Engineer: The target is a DUF2807 domain-containing protein from a Chitinophagaceae bacterium, with this sequence: MSIRKSFIALAFCAFTFSSRAETSSPVPENTTSREIAFVTSFNQVEVWGNVTIVLVEDSCQNLLVTGATREVNRLSARVRKNRLTINASYTDNNEVMTVYVSASMLKLLVINGNATIRTEGAIKSENLKIVLNGASDLKITSFGKVAVTAGEGITLE

The starting design is a 64-residue minibinder: SEEEEREEFHELFEELLDLIMEDPEYRQKAASIYNALMRIRGKNYEAKIAFLRKKIEEIKKERQ

This is the structural model for those sequences.
Amino acid sequence: MSIRKSFIALAFCAFTFSSRAETSSPVPENTTSREIAFVTSFNQVEVWGNVTIVLVEDSCQNLLVTGATREVNRLSARVRKNRLTINASYTDNNEVMTVYVSASMLKLLVINGNATIRTEGAIKSENLKIVLNGASDLKITSFGKVAVTAGEGITLE
Amino acid sequence: SEEEEREEFHELFEELLDLIMEDPEYRQKAASIYNALMRIRGKNYEAKIAFLRKKIEEIKKERQ
Repeated sequence: MSIRKSFIALAFCAFTFSSRAETSSPVPENTTSREIAFVTSFNQVEVWGNVTIVLVEDSCQNLLVTGATREVNRLSARVRKNRLTINASYTDNNEVMTVYVSASMLKLLVINGNATIRTEGAIKSENLKIVLNGASDLKITSFGKVAVTAGEGITLE
Repeated sequence: SEEEEREEFHELFEELLDLIMEDPEYRQKAASIYNALMRIRGKNYEAKIAFLRKKIEEIKKERQ
């Protein structure tokens, strides 16, 4: 049995209700985990806000969002034309919300805000483009090509 | 309160995102708007909301 801190990523589809908040370690009061499911697939993610993005190698595209309950419950996310748009625009730098995003189909990640982007383990995305339209910090491990560009706050599809 | 203003900002920003989803040509303008919003001090939500509301109304007027 491997109860490592990374097991949260395995809870997306197969363990949606059994692993949510199953980690009972002491966390700050008023924190929660929220899973958001989508009926359509996407290969582009656009984020508005100041959050931590964790890319995980997982075929399930549900989002897992952790952090302060009010911030987590306020987050909205919608898929249109293969692009998932995450509205965390209300966040500031004082409280870190973490959004776990499947990298298996991902071709484009656009960050509008000040984000921390890291991977959980190595991702296998063959061609991933990351566009940073803010002051962001990256810690990416990938077996595939990852291209990072800095925009001037402009997001193109 | 700060939480009420944050919720108002979120709902208003959803309106801007709706405009982008219907007319993707506005994505560049929306990114510029958000960059300007980030330069307003983080707890001055009154100023952020006023600015965002003005920009949304400008887009709507442009589309008429």

How does it sit on the target?

Analyst: Every structure and binding effect here is computed, not measured. Two binder helices lie across the target's strands and loops. Binder F13, L17, I20, A30, A31 and Y34 surround target W48, while binder F9 and H10 rest against target Y90. Along the first helix, binder E3 and E7 form salt bridges with target R74, and binder E14 and D18 with target R78.

Engineer: What does F9A+E14L+Y34L+M38L do to the binder's affinity?

Analyst: It lowers predicted affinity sharply. Binder F9 loses the ring that meets target S89 and Y90, and Y34 the one that meets target W48. Leucine also cannot replace the E14 salt bridge. The mutant has no reliable pose, so its new contacts are unknown.

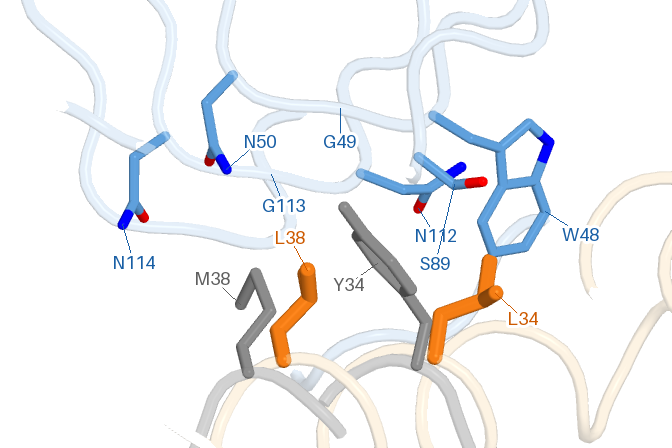
Y34L and M38L overlaid on the parent pose near target W48, S89 and G113, with old side chains gray, new ones orange and target residues blue. These views use one predicted model apiece and draw its polar contacts as dashes; some don't hold up in repeat predictions, and the text doesn't count them.

Engineer: Does E3M+A30S+Y34E weaken or strengthen the grip?

Analyst: It weakens the modelled grip greatly, and no dependable pose emerges. Binder Y34 normally spans target W48, G49, N112 and G113 and hydrogen-bonds to the S89 backbone. A charged glutamate probably suits that patch poorly, though E3M also removes a salt bridge and A30S adds polarity beside target W48.

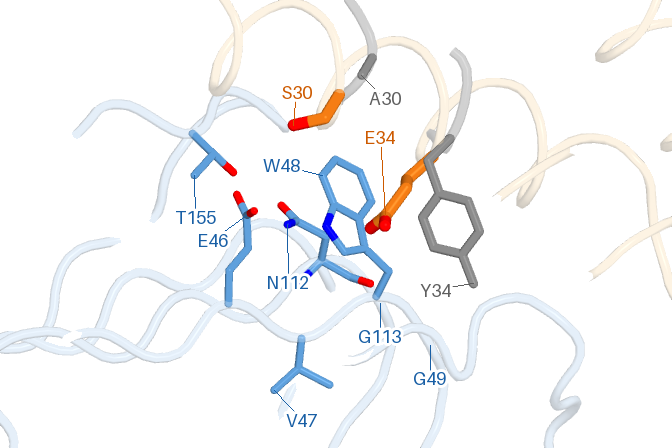
Y34E and A30S overlaid on the parent pose near target W48, G49 and N112.

Engineer: Is H10F+D18S+N35S a gain-of-affinity change?

Analyst: No, it reduces predicted affinity by a lot. Binder F10 still lies against target R74 and Y90, but lacks histidine's hydrogen bonds to target S76 and the R74 backbone. Binder S18 holds target R78 by a hydrogen bond instead of a salt bridge, and binder S35 meets target I154. Packing seems a poor substitute for those polar links.

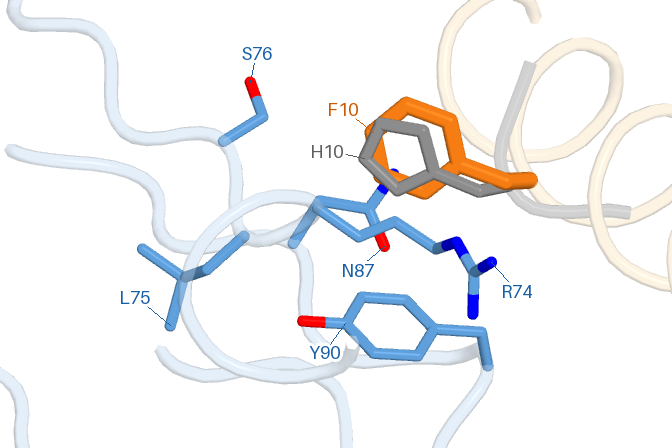
H10F beside target R74, S76, N87 and Y90.

Engineer: What would you anticipate from E7M+F13W+Y34Q+Y45W?

Analyst: A steep decline in computed binding. Binder W13 adds contact with target N87, and binder W45 with target Y90. But M7 gives up the salt bridge to target R74, and Q34 only grazes the patch that tyrosine covers. The new rings apparently cannot make up for that.

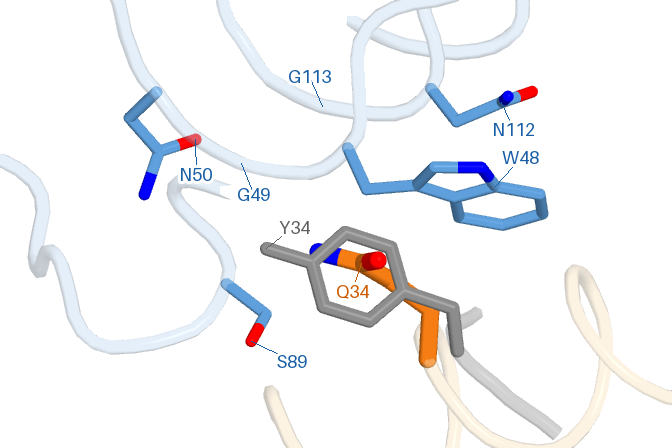
Y34Q near target W48, G49 and N112.

Engineer: What happens to affinity when F9L+R27K+N35R is introduced?

Analyst: Predicted affinity falls a long way. Binder L9 hardly reaches target Y90, and binder R35 only brushes target E152. Binder K27 loses arginine's salt bridge to target E46 yet stays near the positive target R83. Even conservative swaps can cost contacts, plausibly because shape and reach matter.

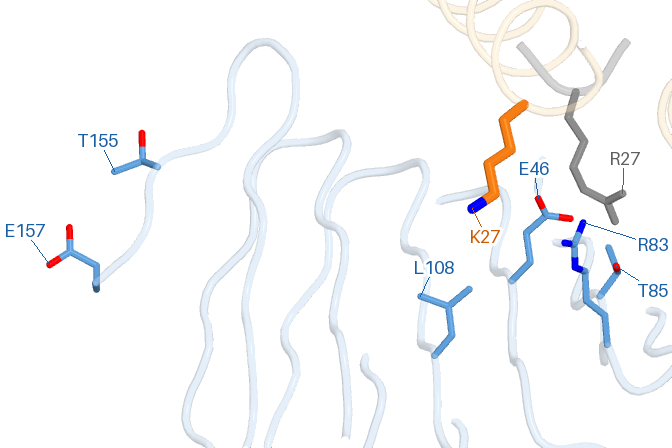
R27K near target E46 and R83.

Engineer: My colleague thinks E14N+M21E+G42P binds more poorly than the parent sequence. Is that true?

Analyst: No, it is predicted to bind more strongly, and it becomes the parent sequence. Where binder M21 simply rests against target R78, R80 and T85, E21 forms salt bridges with both arginines. Binder N14 keeps a hydrogen bond to target N87 but lets go of S76 and R78, and binder P42 grazes target D92. Matching the positive patch is a likely reason, although no mutation is isolated.

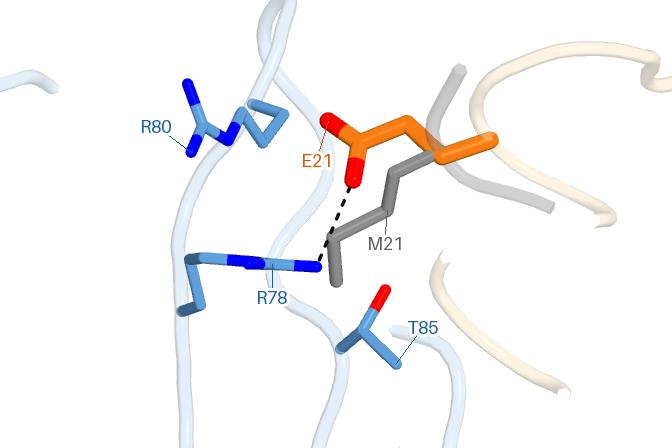
M21E beside target R78, R80 and T85.

Engineer: What does E11D+Q28K+K43G do to affinity?

Analyst: It lowers predicted affinity greatly, which the local contacts do not explain well. Binder position 11 stays off the target, position 28 remains marginal, and G43 gains a backbone hydrogen bond to target D92. Other polar contacts appear too, but binder Y34 loses its bond to target S89, so the harm may be indirect.

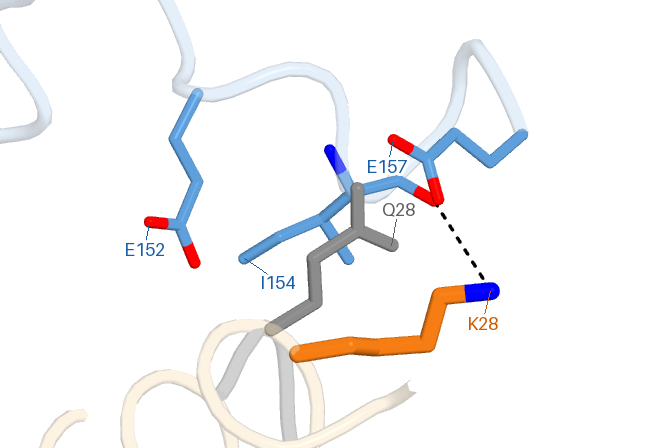
Q28K near target E152, I154 and E157.

Engineer: Does E3D+E21R+R27K loosen or tighten the grip?

Analyst: It loosens the expected grip severely, leaving no trustworthy pose. E21R puts a positive charge where glutamate pairs with target R78 and R80, so repulsion is plausible. The other two mutations shorten the side chains that bridge to target R74 and E46.

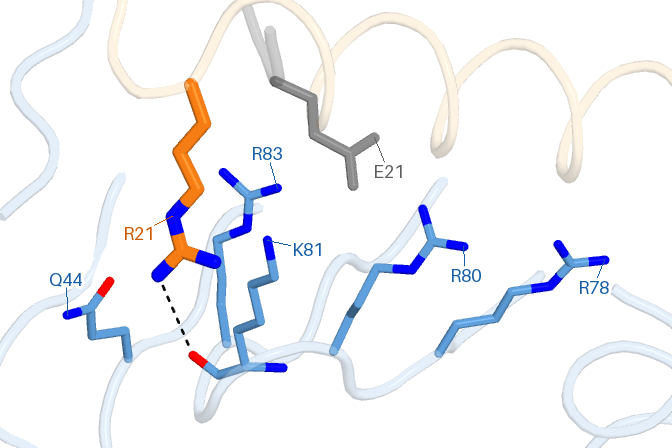
E21R near target R78, R80 and K81.

Engineer: Does R6Y+Y34R+R39G+Y45Q gain affinity?

Analyst: No, computed affinity drops heavily, and the pose shifts. Binder Y6 hydrogen-bonds to target R74 but forfeits the salt bridge to target E71. Binder R34 keeps target W48 and reaches N133 while leaving G49, S89 and G113. Binder H10 also loses its bond to target S76, which suggests that the new contacts come at the expense of a better fit.

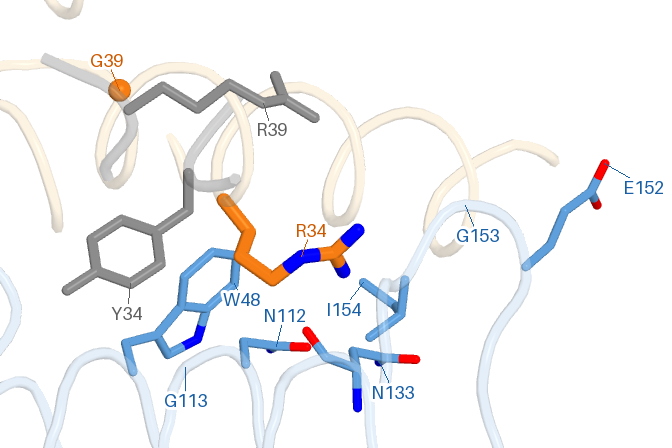
Y34R and R39G with target W48, N112 and N133.

Engineer: What outcome would you expect from E7M+N14L+Y34L?

Analyst: A large decline in predicted binding, with no pose reliable enough to read. Leucine cannot make binder N14's hydrogen bond to target N87, nor supply the ring and hydroxyl of binder Y34. Either loss could matter, while binder E7 only skims target R74 in this parent sequence.

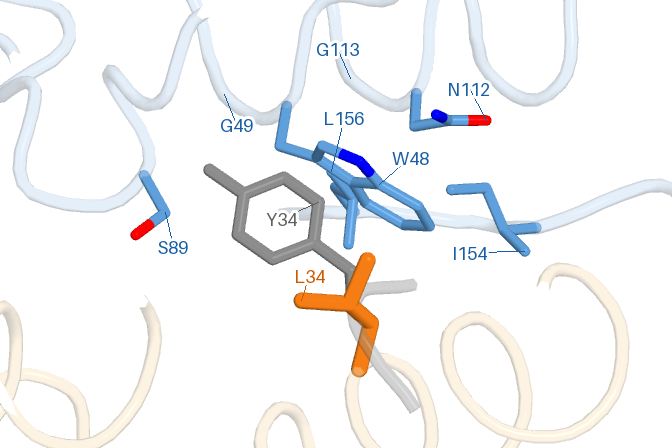
Y34L near target W48, S89 and G113.

Engineer: What happens with E3L+E21R+Y34L+K55M?

Analyst: Modelled affinity falls steeply, and the binder's placement is again uncertain. Binder K55 is peripheral, so the likelier causes are the lost acid facing target R74, the reversed charge facing target R78 and R80, and the missing tyrosine.

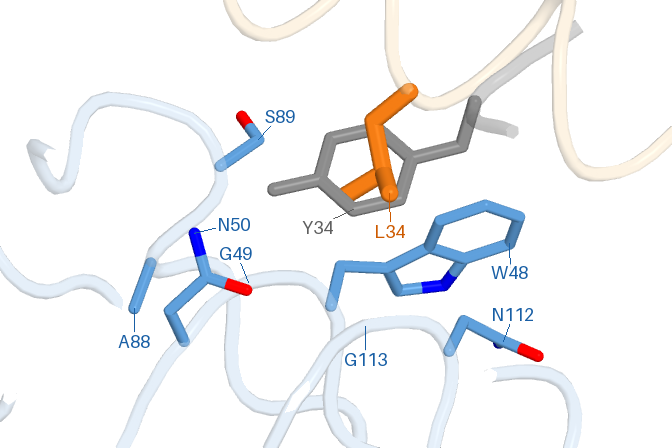
Y34L with target W48, G49, N50 and S89.

Engineer: Is R6K+F13M+S32E+N35K a poorer binder than the parent sequence, as my colleague suspects?

Analyst: No, predicted binding is comparable, and the parent sequence stays. Binder K6 keeps the salt bridge to target E71 and adds one to target E95. Meanwhile binder M13 loses target W48, and binder E32 trades contacts with target I154 and L156 for a place near the like-charged E152. Gains and losses may cancel.

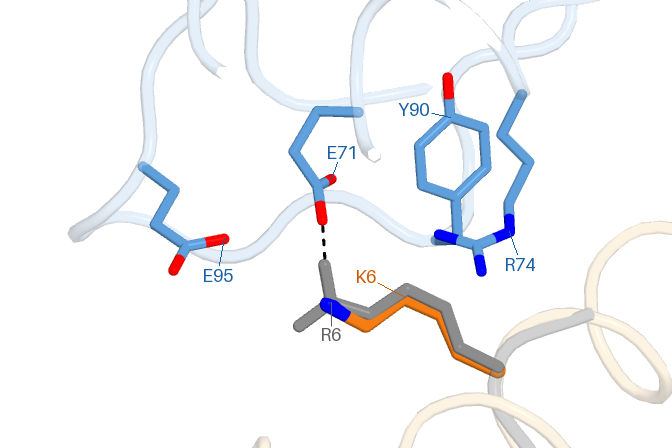
R6K among target E71, R74, Y90 and E95.

Engineer: What does R6K+E22D+Y26L+S32K do to affinity?

Analyst: It raises predicted affinity, and this mutant becomes the parent sequence. Binder E22 has no steady contact, whereas the shorter D22 forms salt bridges with target R80 and K81. Binder K6 retains the bridge to target E71, L26 stays off the target, and K32 leaves target I154 and L156 to brush E152. Engaging more of the positive patch is a plausible explanation, but the four mutations come together.

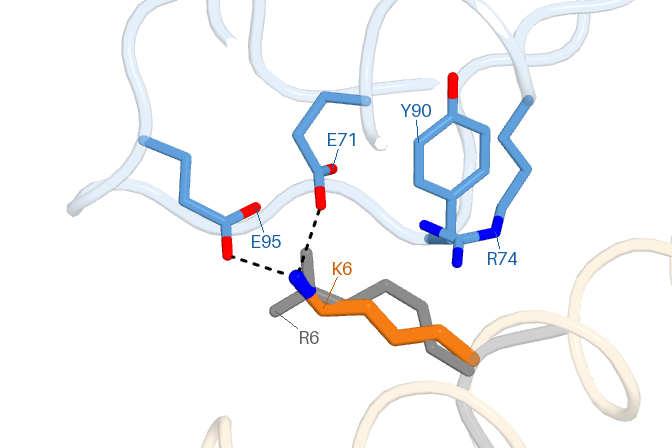
R6K near target E71, R74 and Y90, with the old binder overlaid on the new pose.

Engineer: Does K6H+F13E+Y45V weaken or strengthen the grip?

Analyst: It weakens the predicted grip substantially. Binder H6 lacks the salt bridge to target E71. Binder E13 hydrogen-bonds to target S89 and the Y90 backbone but abandons W48, and binder H10 loses its bond to target S76. Placing a charge in the hydrophobic cluster probably costs more than the new bonds return.

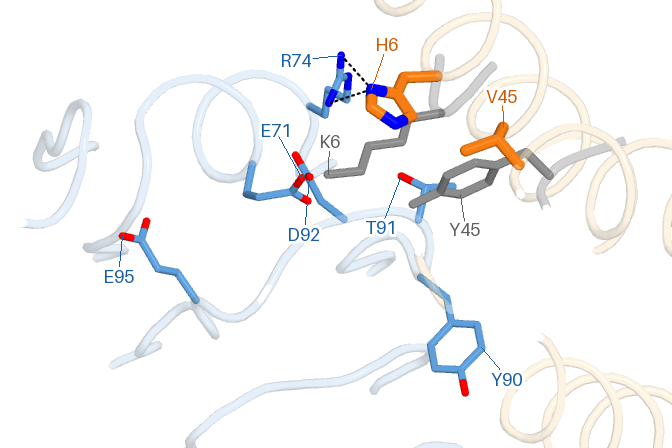
K6H and Y45V near target E71, R74, T91 and D92.

Engineer: Is F9M+Y34W+K43Y a gain-of-affinity change?

Analyst: No, expected affinity is much lower. Binder W34 covers the same patch as tyrosine, but swaps hydrogen bonds to target N50 and S89 for one to the N112 backbone. Binder M9 loses target Y90, Y43 makes no steady contact, and binder E3 and K6 lose salt bridges. Tryptophan may not be to blame, since the F9 ring goes too.

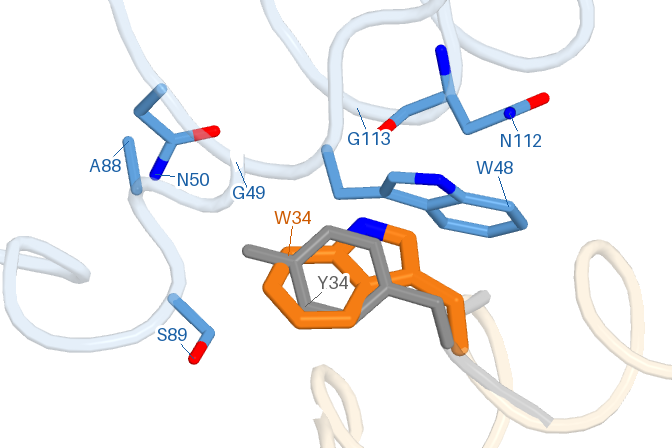
Y34W beside target W48, N50, S89 and N112.

Engineer: What would you anticipate from K6L+E7S+D18Y?

Analyst: Essentially no change in computed binding, so the parent sequence is kept. Salt bridges from these positions to target E71, R74 and R78 all disappear, though binder L6 still leans on target R74. Those pairs may contribute little overall, as is common where water competes for charges.

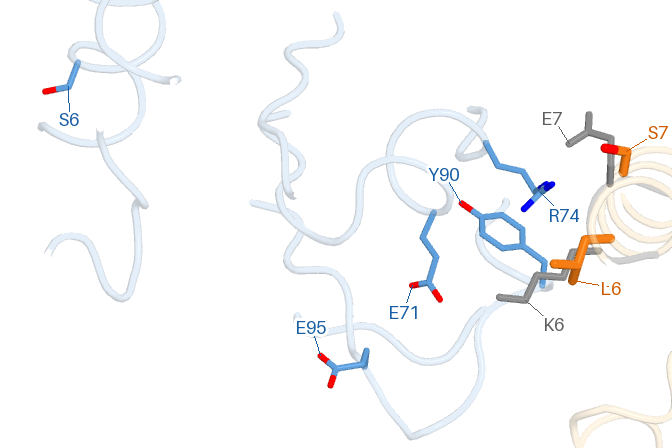
K6L and E7S near target E71, R74 and Y90.

Engineer: Which design is best overall?

Analyst: The one carrying R6K+E14N+M21E+E22D+Y26L+S32K+G42P, which is predicted to bind far better than the start, with a confidently modelled interface: SEEEEKEEFHELFNELLDLIEDDPELRQKAAKIYNALMRIRPKNYEAKIAFLRKKIEEIKKERQ

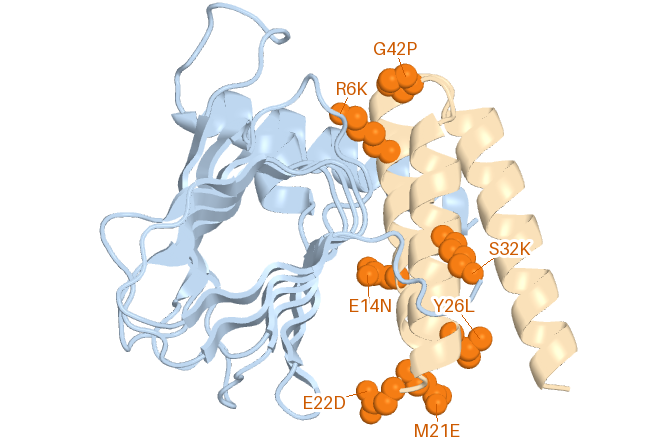
The final complex, with the target pale blue, the binder pale orange and side chains that differ from the start as orange spheres.

Engineer: What does this target want from a binder?

Analyst: The predictions favor a hydrophobic cluster around target W48, including binder F13, L17 and Y34, with binder F9 against target S89 and Y90. Tyrosine at 34 offers both a broad ring and hydrogen bonds, and every mutant replacing it or F9 fares far worse, though always alongside other mutations. Binder H10 and N14 supply hydrogen bonds to target S76 and N87. The predictions also favor acids at binder positions 21 and 22, facing target R78, R80 and K81, and arginine at 27 to reach target E46.

Binder positions 6, 7 and 18 look more tolerant, and methionine passes at 13 in one combination. The changes to avoid appear to be a positive charge at 21, an acid at 13, lysine at 27, and the loss of histidine's hydrogen bonds at 10 or the rings at 9 and 34.